What the positions of a minibinder do against a thiamine-binding protein domain

The target is a thiamine-binding protein domain-containing protein from Kickxellaceae.
Target sequence: MYVSGEIQIVPIGADVSFTRYIAKVKTILDASGLQHTMHDSGTNFQGDFALVTRVTEECMQSVMDNGAPRVLCYLKLGARTDKEYAKELPAAEKVKKYLDQQQQEQ
Starting binder sequence: MIFRQNGLRAIIDVRPAYDPDDPEVTPYLTLDLEDLEDPSADERRAAVRGAMALAYREMDAVLRARQ

Predicted structure:
């Protein structure tokens, strides 16, 4: 099952900087081969469900291994049977293309 | 749906897309993992896999029902 979505990792009860934990998460995402874009509120991703599962496990375990007694993970997933996500333009690019067409027609 | 194992509490909420012509399924998962004295790192990872496997089964069931 091919999925897209967003993952947010939130360390709870740690004494160290949030940035240190998120740097570990970024390292895991980069090494995984999962297609992703990290932003201020989480990470957008696209890939096979099994790969997403492994990344989720590793990210949550990394936070605990680095001293957080508790970690929250928020996942939004999307799956479809009628489209391939990798063939579609990102939503922001679709909107930009539409707006560019409107400007050209004036 | 609530899933509890080895210091993991997971809430799994599988929803069909708002658009009735869209066969997309959008589960929201909250995975809440607390370091308990008994669970090993391997047991915690297995709990996360268990929650994700349950989400997979629910997504698959909804997708099949909408085909």
């Amino acid at each position: 099952m091919y999925v897209s979505g967003e993952i947010q990792i939130v360390p709870i009860g740690a004494d160290v900087s949030f940035t240190r934990y998120i740097a570990k998460v970024k390292t895991i995402l980069d090494a995984s081969g999962l297609q992703h874009t990290m932003h201020d509120s989480g990470t957008n991703f696209q890939g096979d469900f099994a790969l997403v599962t492994r990344v989720t496990e590793e990210c949550m375990q990394s936070v605990m291994d680095n001293g957080a007694p508790r970690v929250l993970c928020y996942l939004k997933l999307g799956a479809r049977t009628d489209k391939e996500y990798a063939k579609e333009l990102p939503a922001a690019e679709k909107v930009k293309k539409y707006l560019d067409q409107q400007q050209q027609e004036q | 749906m609530i899933f509890r194992q080895n210091g993991l509490r997971a809430i799994i909420d599988v929803r069909p897309a708002y658009d009735p012509d869209d066969p997309e399924v959008t589960p929201y998962l909250t995975l809440d993992l607390e370091d308990l004295e008994d669970p090993s790192a391997d047991e915690r990872r297995a709990a996360v896999r268990g929650a994700m496997a349950l989400a997979y089964r629910e997504m698959d069931a909804v997708l099949r029902a909408r085909q």
Every structure and every effect on binding described here is computed, not measured: the calls rest on how a structure prediction model scored each interface.

Start on the binder's helix, at Y56, which packs on the target's M1 and F49. With Y56K, is predicted binding to the target tightened or loosened?
Result: Seemingly neither, so the incumbent stays as it is. K56 is modelled against the same two residues, M1 and F49. Perhaps the long, partly greasy lysine chain covers enough of the surface that the aromatic ring covered.

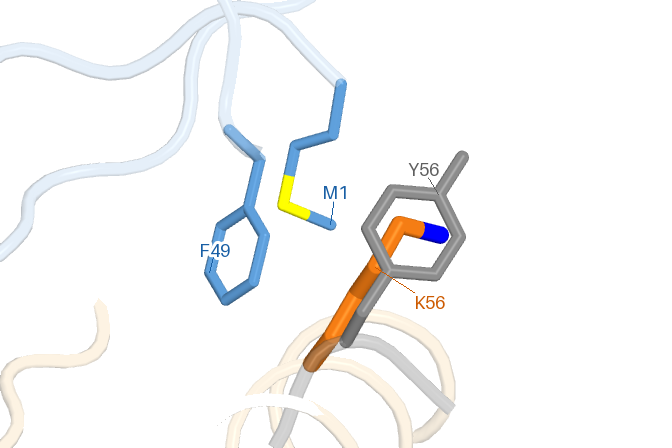
Y56K beside the target's M1 and F49, with the old side chain in gray, the new one in orange and the target's residues in blue. In every panel, a dashed line is a polar contact in that particular model; the text follows the consensus of the predictions, so the two can differ.

The next step pairs two mutations, D35Y and A41D. D35 sits at the end of the binder's third strand, where it packs on the target's M64 and P69 and pairs with P69 through the backbone. A41, on the helix, only grazes the target's Q61. Assess whether the D35Y, A41D variant is likely to gain or lose affinity for the target.
Result: Likely neither; the predicted affinity probably holds, and the incumbent is kept. The pose shifts, and Y35 now packs on the target's M60, M64 and V71. D41 hydrogen-bonds to Q61 but lies close to the target's D65, a like charge that may offset some of the gain.

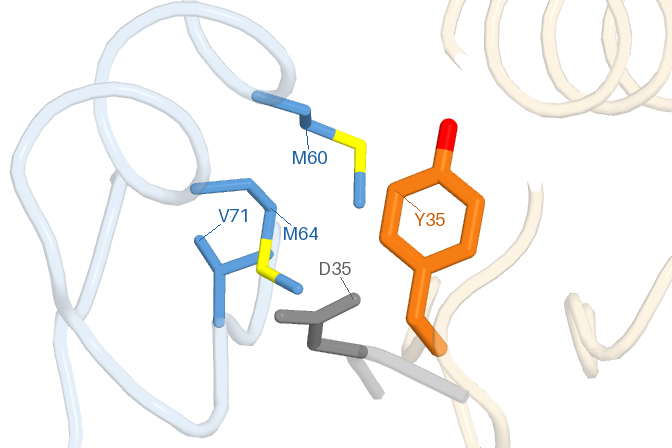
D35Y near the target's M60, M64 and V71, with the old binder laid onto the new pose.

Now three mutations at once: P23H, L29P and L63V. P23, in a loop, lightly touches the target's A79, R80, T81 and D82. L29, mid-strand, packs on the target's L75 and pairs with its backbone. L63, late in the helix, packs on M1, A79 and T81 of the target. Rate the trio on predicted binding: helps, hurts, or neutral?
Result: Hurts, according to the prediction, and the incumbent stands. The pose is different, H23 and P29 have no steady contact with the target, and V63 keeps only T81. Proline suits a paired strand poorly, so L29P is a reasonable suspect, though the three are not separated.

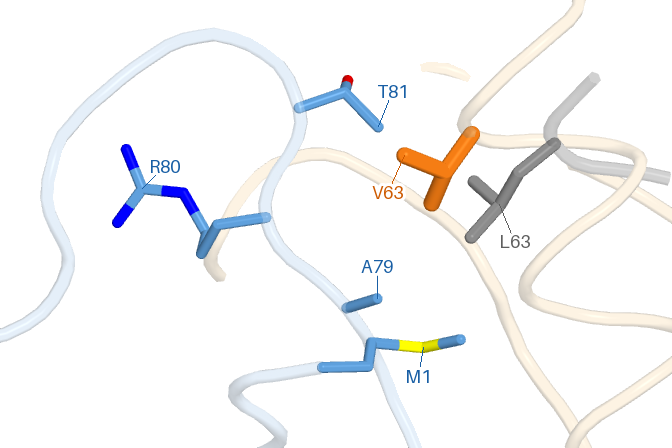
L63V near the target's M1, A79, R80 and T81.

P23H returns, this time with M52S. M52 lies midway along the helix and packs on the target's F49, T53 and L75. What does the pair P23H, M52S do to predicted binding?
Result: It weakens binding, by the model's reckoning, and neither mutation is kept. H23 still lightly touches A79, R80 and T81, while S52 reaches only T53. Serine is smaller and more polar than methionine, which may leave the greasy contacts with F49 and L75 unfilled.

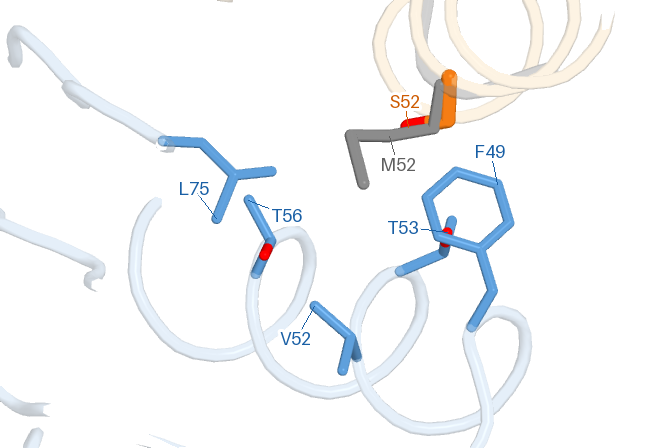
M52S near the target's F49, V52, T53, T56 and L75.

Consider E24K alone. E24 opens the third strand, packing on the target's G78 and R80 and hydrogen-bonding to its Y85. What's the predicted effect of E24K on binding to the target?
Result: Neutral. The incumbent remains. K24 makes no steady contact with the target, perhaps because its positive charge is unwelcome near R80. Losing E24's contacts carries no clear predicted cost.

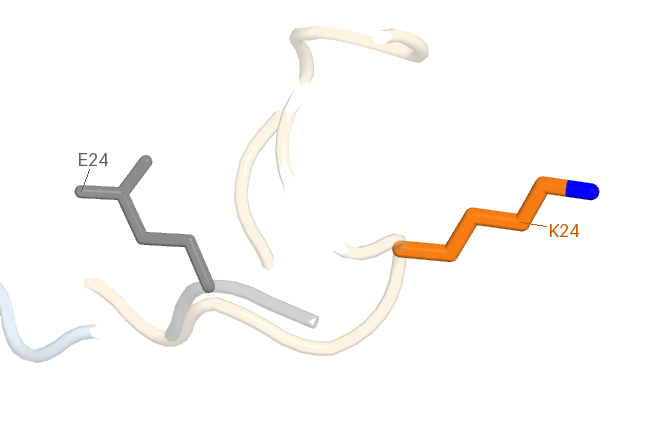
E24K with the old binder laid onto the new pose; no target residue is close enough to be drawn.

Back to the strand for L31M and D35F together. L31 packs on the target's M60 and C73 and pairs with C73 through the backbone; D35 has the contacts with M64 and P69 already described. With L31M and D35F, is predicted binding tightened or loosened?
Result: Tightened, by the look of the prediction, and both mutations are carried forward in a new incumbent. The pose shifts along the strand: M31 packs on and pairs with the target's L75, while F35 packs on M60 and M64 and pairs with V71. Replacing a charge with a greasy ring beside two methionines may help, but L31M came along too, so the credit is shared.

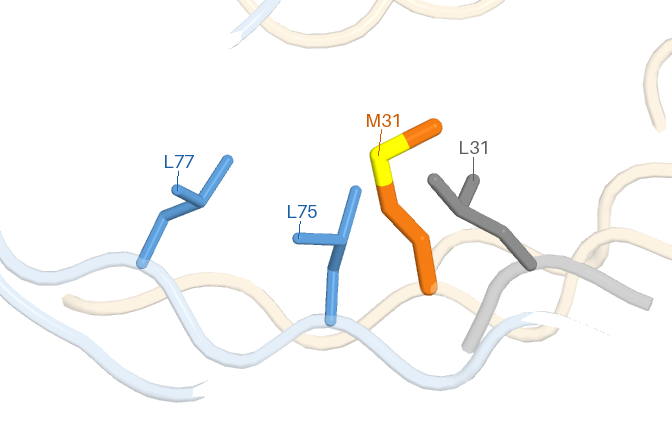
L31M near the target's L75 and L77, with the old binder laid onto the new pose.

From this incumbent, take I11T with E34V. I11, on the second strand, has no steady contact with the target. E34, on the third, forms a salt bridge with the target's R70. Assess whether the I11T, E34V variant is likely to gain or lose affinity.
Result: Likely neither; predicted affinity probably holds, and the incumbent is unchanged. T11 still touches nothing steadily, and V34, which has no charge to offer R70, only brushes V71 and L72. That salt bridge may therefore matter less than it appears to.

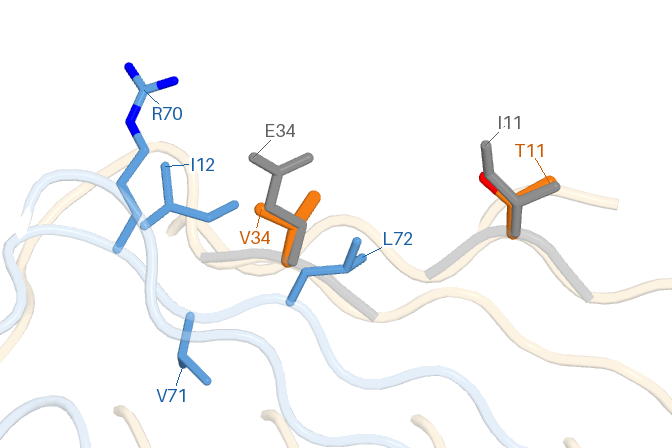
E34V and I11T, with the target's I12, R70, V71 and L72.

M31 now packs on the target's L75 and pairs with it through the backbone. Rate M31W, on its own, for predicted binding: helps, hurts, or neutral?
Result: Hurts, on the model's call, so M31 stays. W31 keeps both the packing and the pairing with L75, so the contacts do not explain the loss. Tryptophan's extra bulk may simply fit less well.

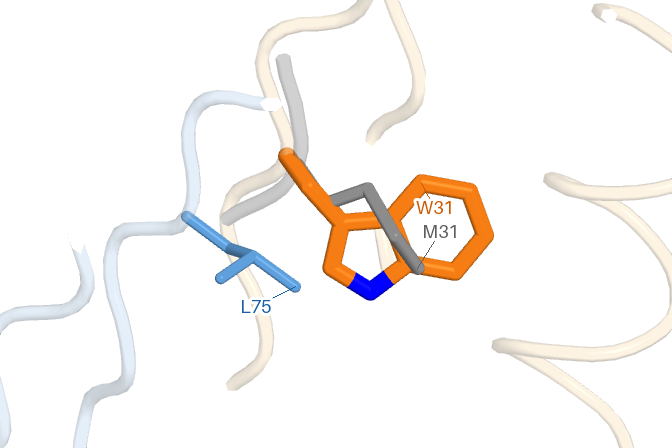
M31W beside the target's L75, with the old binder laid onto the new pose.

The next step combines L29V, F35G and E37K. In the incumbent, L29 pairs with the target's L77, F35 packs on M60 and M64 and pairs with V71, and E37, in the loop after the strand, just touches M64. What do these three mutations do to predicted binding?
Result: They weaken it, the model suggests, and none is kept. V29 packs on and pairs with L75, G35 retains only a backbone pairing, now with P69, and K37 has no steady contact. Glycine has no side chain to cover the methionines, a likely part of the loss, but the trio is not separated.

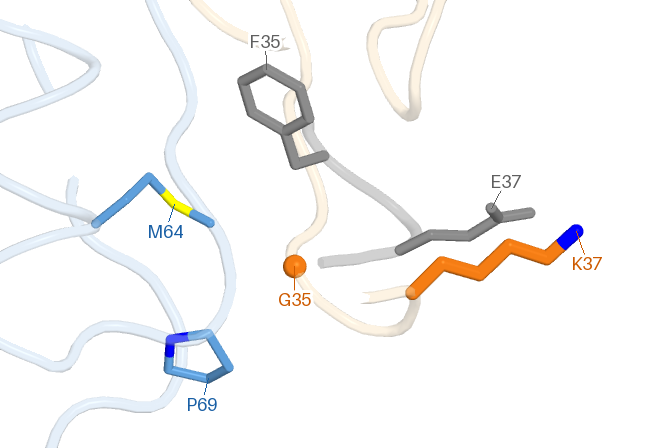
F35G and E37K near the target's M64 and P69, with the old binder laid onto the new pose.

Return to the helix for Y56Q with D60E. Y56 still packs on the target's M1 and F49, and D60 lightly touches M1. What's the predicted effect of the pair on binding?
Result: Neutral. The incumbent holds. Q56 packs on M1 and F49 as the tyrosine did, and E60 keeps the light touch on M1 along with its negative charge. An aromatic ring at 56 again seems dispensable.

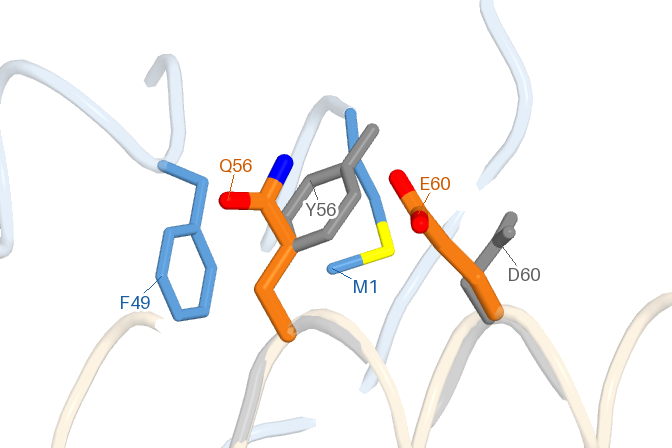
Y56Q and D60E near the target's M1 and F49, with the old binder laid onto the new pose.

Next come E34L and R49K. E34 has its salt bridge with the target's R70; R49, on the helix, packs on the target's E57 and forms a salt bridge with it. With both changed, is predicted binding tightened or loosened?
Result: Loosened, and by a large margin in the prediction; the incumbent is kept. L34 packs on R70 without a salt bridge, while K49 only grazes E57 despite keeping a positive charge. The pose shifts as well. Since E34V came without a predicted loss, R49K may bear more of the blame, but no step tests it alone.

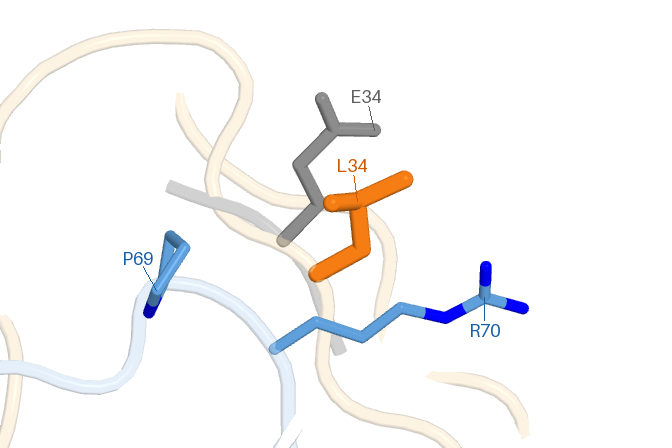
E34L near the target's P69 and R70, with the old binder laid onto the new pose.

Take L8M, L33A and L63M. L8, on the second strand, slightly touches the target's M60. L33 packs on M60 and C73 and pairs with C73, and L63 packs on M1 and A79. Assess whether this variant is likely to gain or lose affinity.
Result: Likely to lose affinity, as modelled, so all three are dropped. M8 has no steady contact, A33 only brushes M60 and V71, and M63 packs on A79 and T81. Alanine is probably too small to fill leucine's place, though the other two changes cloud the verdict.

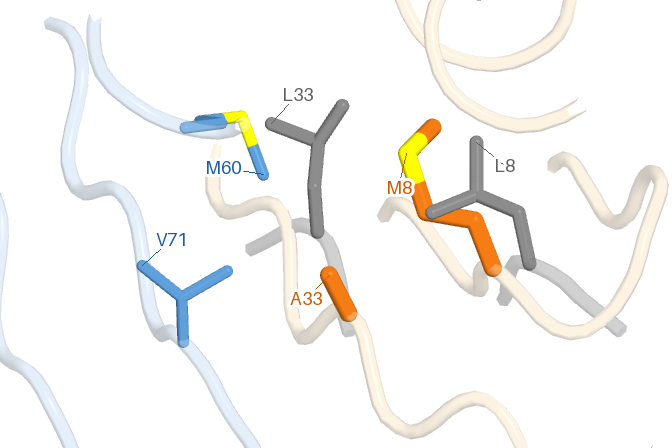
L33A and L8M near the target's M60 and V71, with the old binder laid onto the new pose.

E37 sits in the loop with its light touch on the target's M64. Rate E37V for predicted binding: helps, hurts, or neutral?
Result: Neutral, as far as the model can tell, and the incumbent stays. V37 has no steady contact, and F35 loses its backbone pairing with V71. A side chain that barely met the target probably had little to give up.

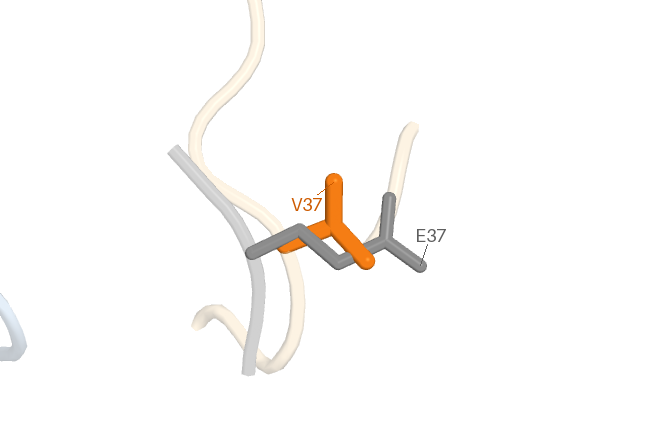
E37V; no target residue is close enough to be drawn.

Now L33I, F35Y and A41N. L33 packs on and pairs with the target's C73 and also packs on M60; F35 packs on M60 and M64 and pairs with V71; A41 hydrogen-bonds to Q61 through its backbone. What does the trio do to predicted binding?
Result: It weakens binding, in the model's view, and the incumbent is retained. I33 keeps its contacts, Y35 packs on M60 and V71 and still pairs with V71, and N41 both packs on and hydrogen-bonds to Q61. With so much preserved, the contacts do not clearly explain the loss.

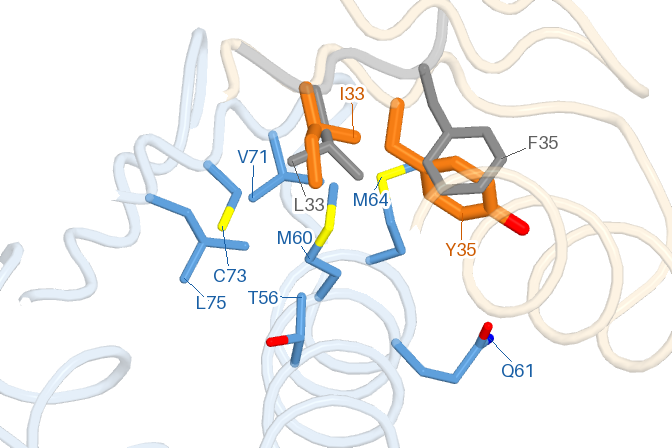
L33I and F35Y near the target's T56, M60, Q61, M64, V71, C73 and L75, with the old binder laid onto the new pose.

L29F and M59S come next. L29 pairs with the target's L77, and M59, on the helix, packs on M1, L77 and A79. What's the predicted effect on binding?
Result: Negative. The incumbent stays. F29 packs on L75 and L77 and pairs with L75, but S59 packs only on F49, and the pose shifts. Trading methionine for small, polar serine may cost greasy contact, though L29F is not cleared.

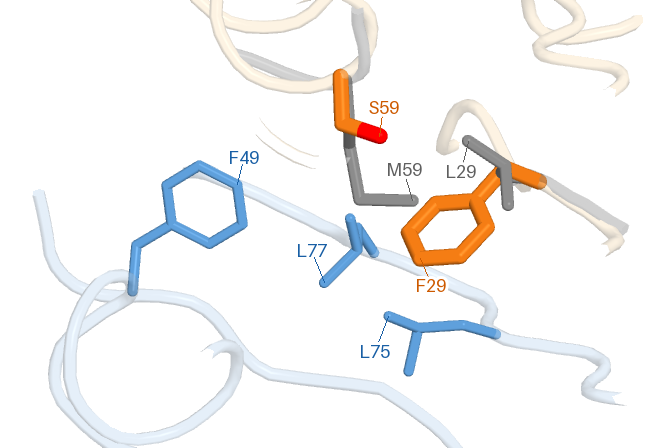
L29F and M59S near the target's F49, L75 and L77, with the old binder laid onto the new pose.

This step joins T30R, M31N and M52P. T30 packs on the target's K76, M31 packs on and pairs with L75, and M52 packs on F49, T53 and L75. With all three, is predicted binding tightened or loosened?
Result: Loosened, and heavily, by the model's estimate; nothing is carried forward. The model cannot place this variant on the target reliably, so its new contacts cannot be read. Proline tends to disrupt the middle of a helix, which makes M52P a plausible contributor.

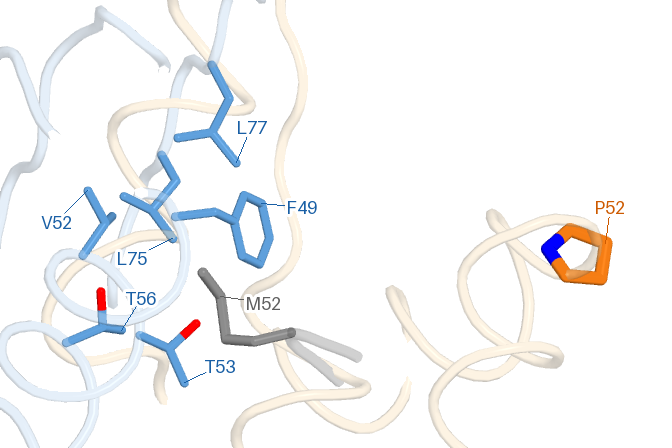
M52P laid onto the earlier design's pose, with the target's F49, V52, T53, T56, L75 and L77.

P27 lies on the third strand, only lightly touching the target's L77, G78 and A79. Assess whether P27I, alone, is likely to gain or lose affinity.
Result: Likely to gain affinity, the prediction says, and I27 is carried forward in a new incumbent. I27 pairs with L77 through the backbone, and the strand shifts its pairing around it. Isoleucine generally suits a strand better than proline, the likely reason here.

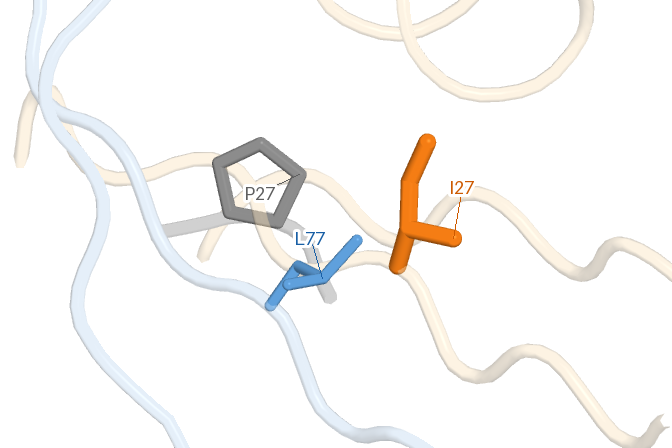
P27I beside the target's L77, with the old binder laid onto the new pose.

Last, E24H, P39V and Y56H. E24 packs on the target's R80 and hydrogen-bonds to Y85, loop residue P39 has no steady contact, and Y56 packs on M1 and F49. Rate the trio for predicted binding: helps, hurts, or neutral?
Result: Helps, on the model's reading, and all three are carried forward. H24 packs on G78 and A79, V39 still touches nothing steadily, and H56 packs on F49 and hydrogen-bonds to T53. The new polar contact at 56 may contribute, but the gain belongs to the group.

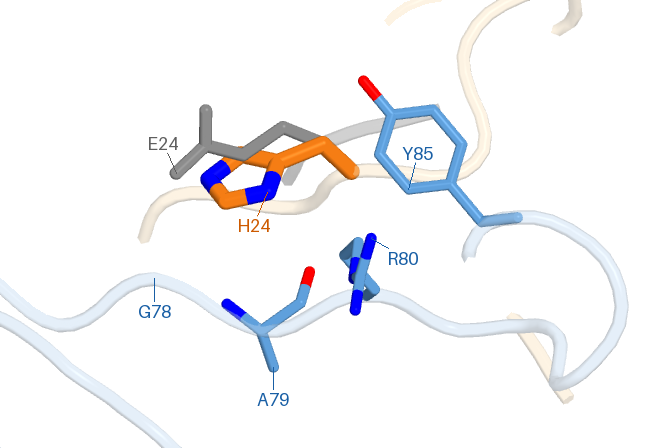
E24H near the target's G78, A79, R80 and Y85.

That last incumbent is the overall best, predicted to be far better than the start, and it carries E24H, P27I, L31M, D35F, P39V and Y56H.
Final binder sequence: MIFRQNGLRAIIDVRPAYDPDDPHVTIYLTMDLEFLEDVSADERRAAVRGAMALAHREMDAVLRARQ

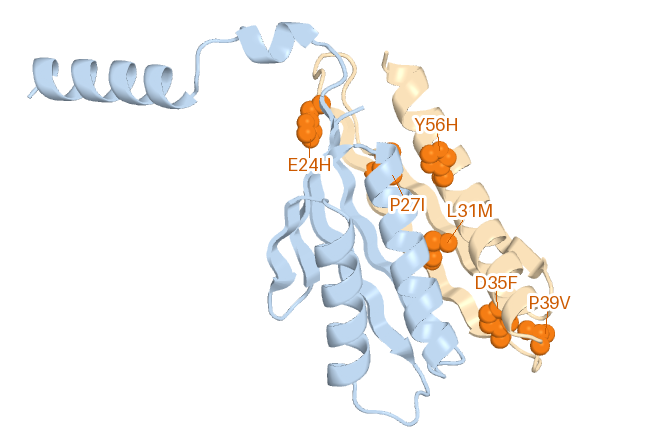
The whole final complex, with the target in pale blue, the binder in pale orange and the side chains that differ from the start as orange spheres.

What, then, does this target want from a binder? The predictions favor a strand, residues 23 to 35, paired along the target's own strand from P69 to T81, with a helix packed beside it. Within the strand, they favor isoleucine over proline at 27 and methionine over tryptophan at 31, both tested alone. Leucine at 29 and 33 is the safer choice, since every replacement tried there came with a predicted loss, always in company. At 35, phenylalanine belongs to a winning pair; glycine and tyrosine appear in losing groups, although tyrosine in place of the original aspartate was neutral alongside A41D.

On the helix, keep greasy side chains at 52, 59 and 63, facing such target residues as F49, L75 and M1, and keep arginine at 49 for E57. The evidence is suggestive, because all those replacements were made in combination. Position 56 is forgiving: lysine and glutamine held steady, and histidine joined a winning group. Positions 24, 34 and 37 also tolerate change, though E34L shared a heavy loss with R49K.

What to avoid, then, is proline within the paired strand or mid-helix, and small or polar side chains where methionine or leucine covers a greasy patch. Contacts alone are an imperfect guide: M31W kept its own and was still predicted to bind less well.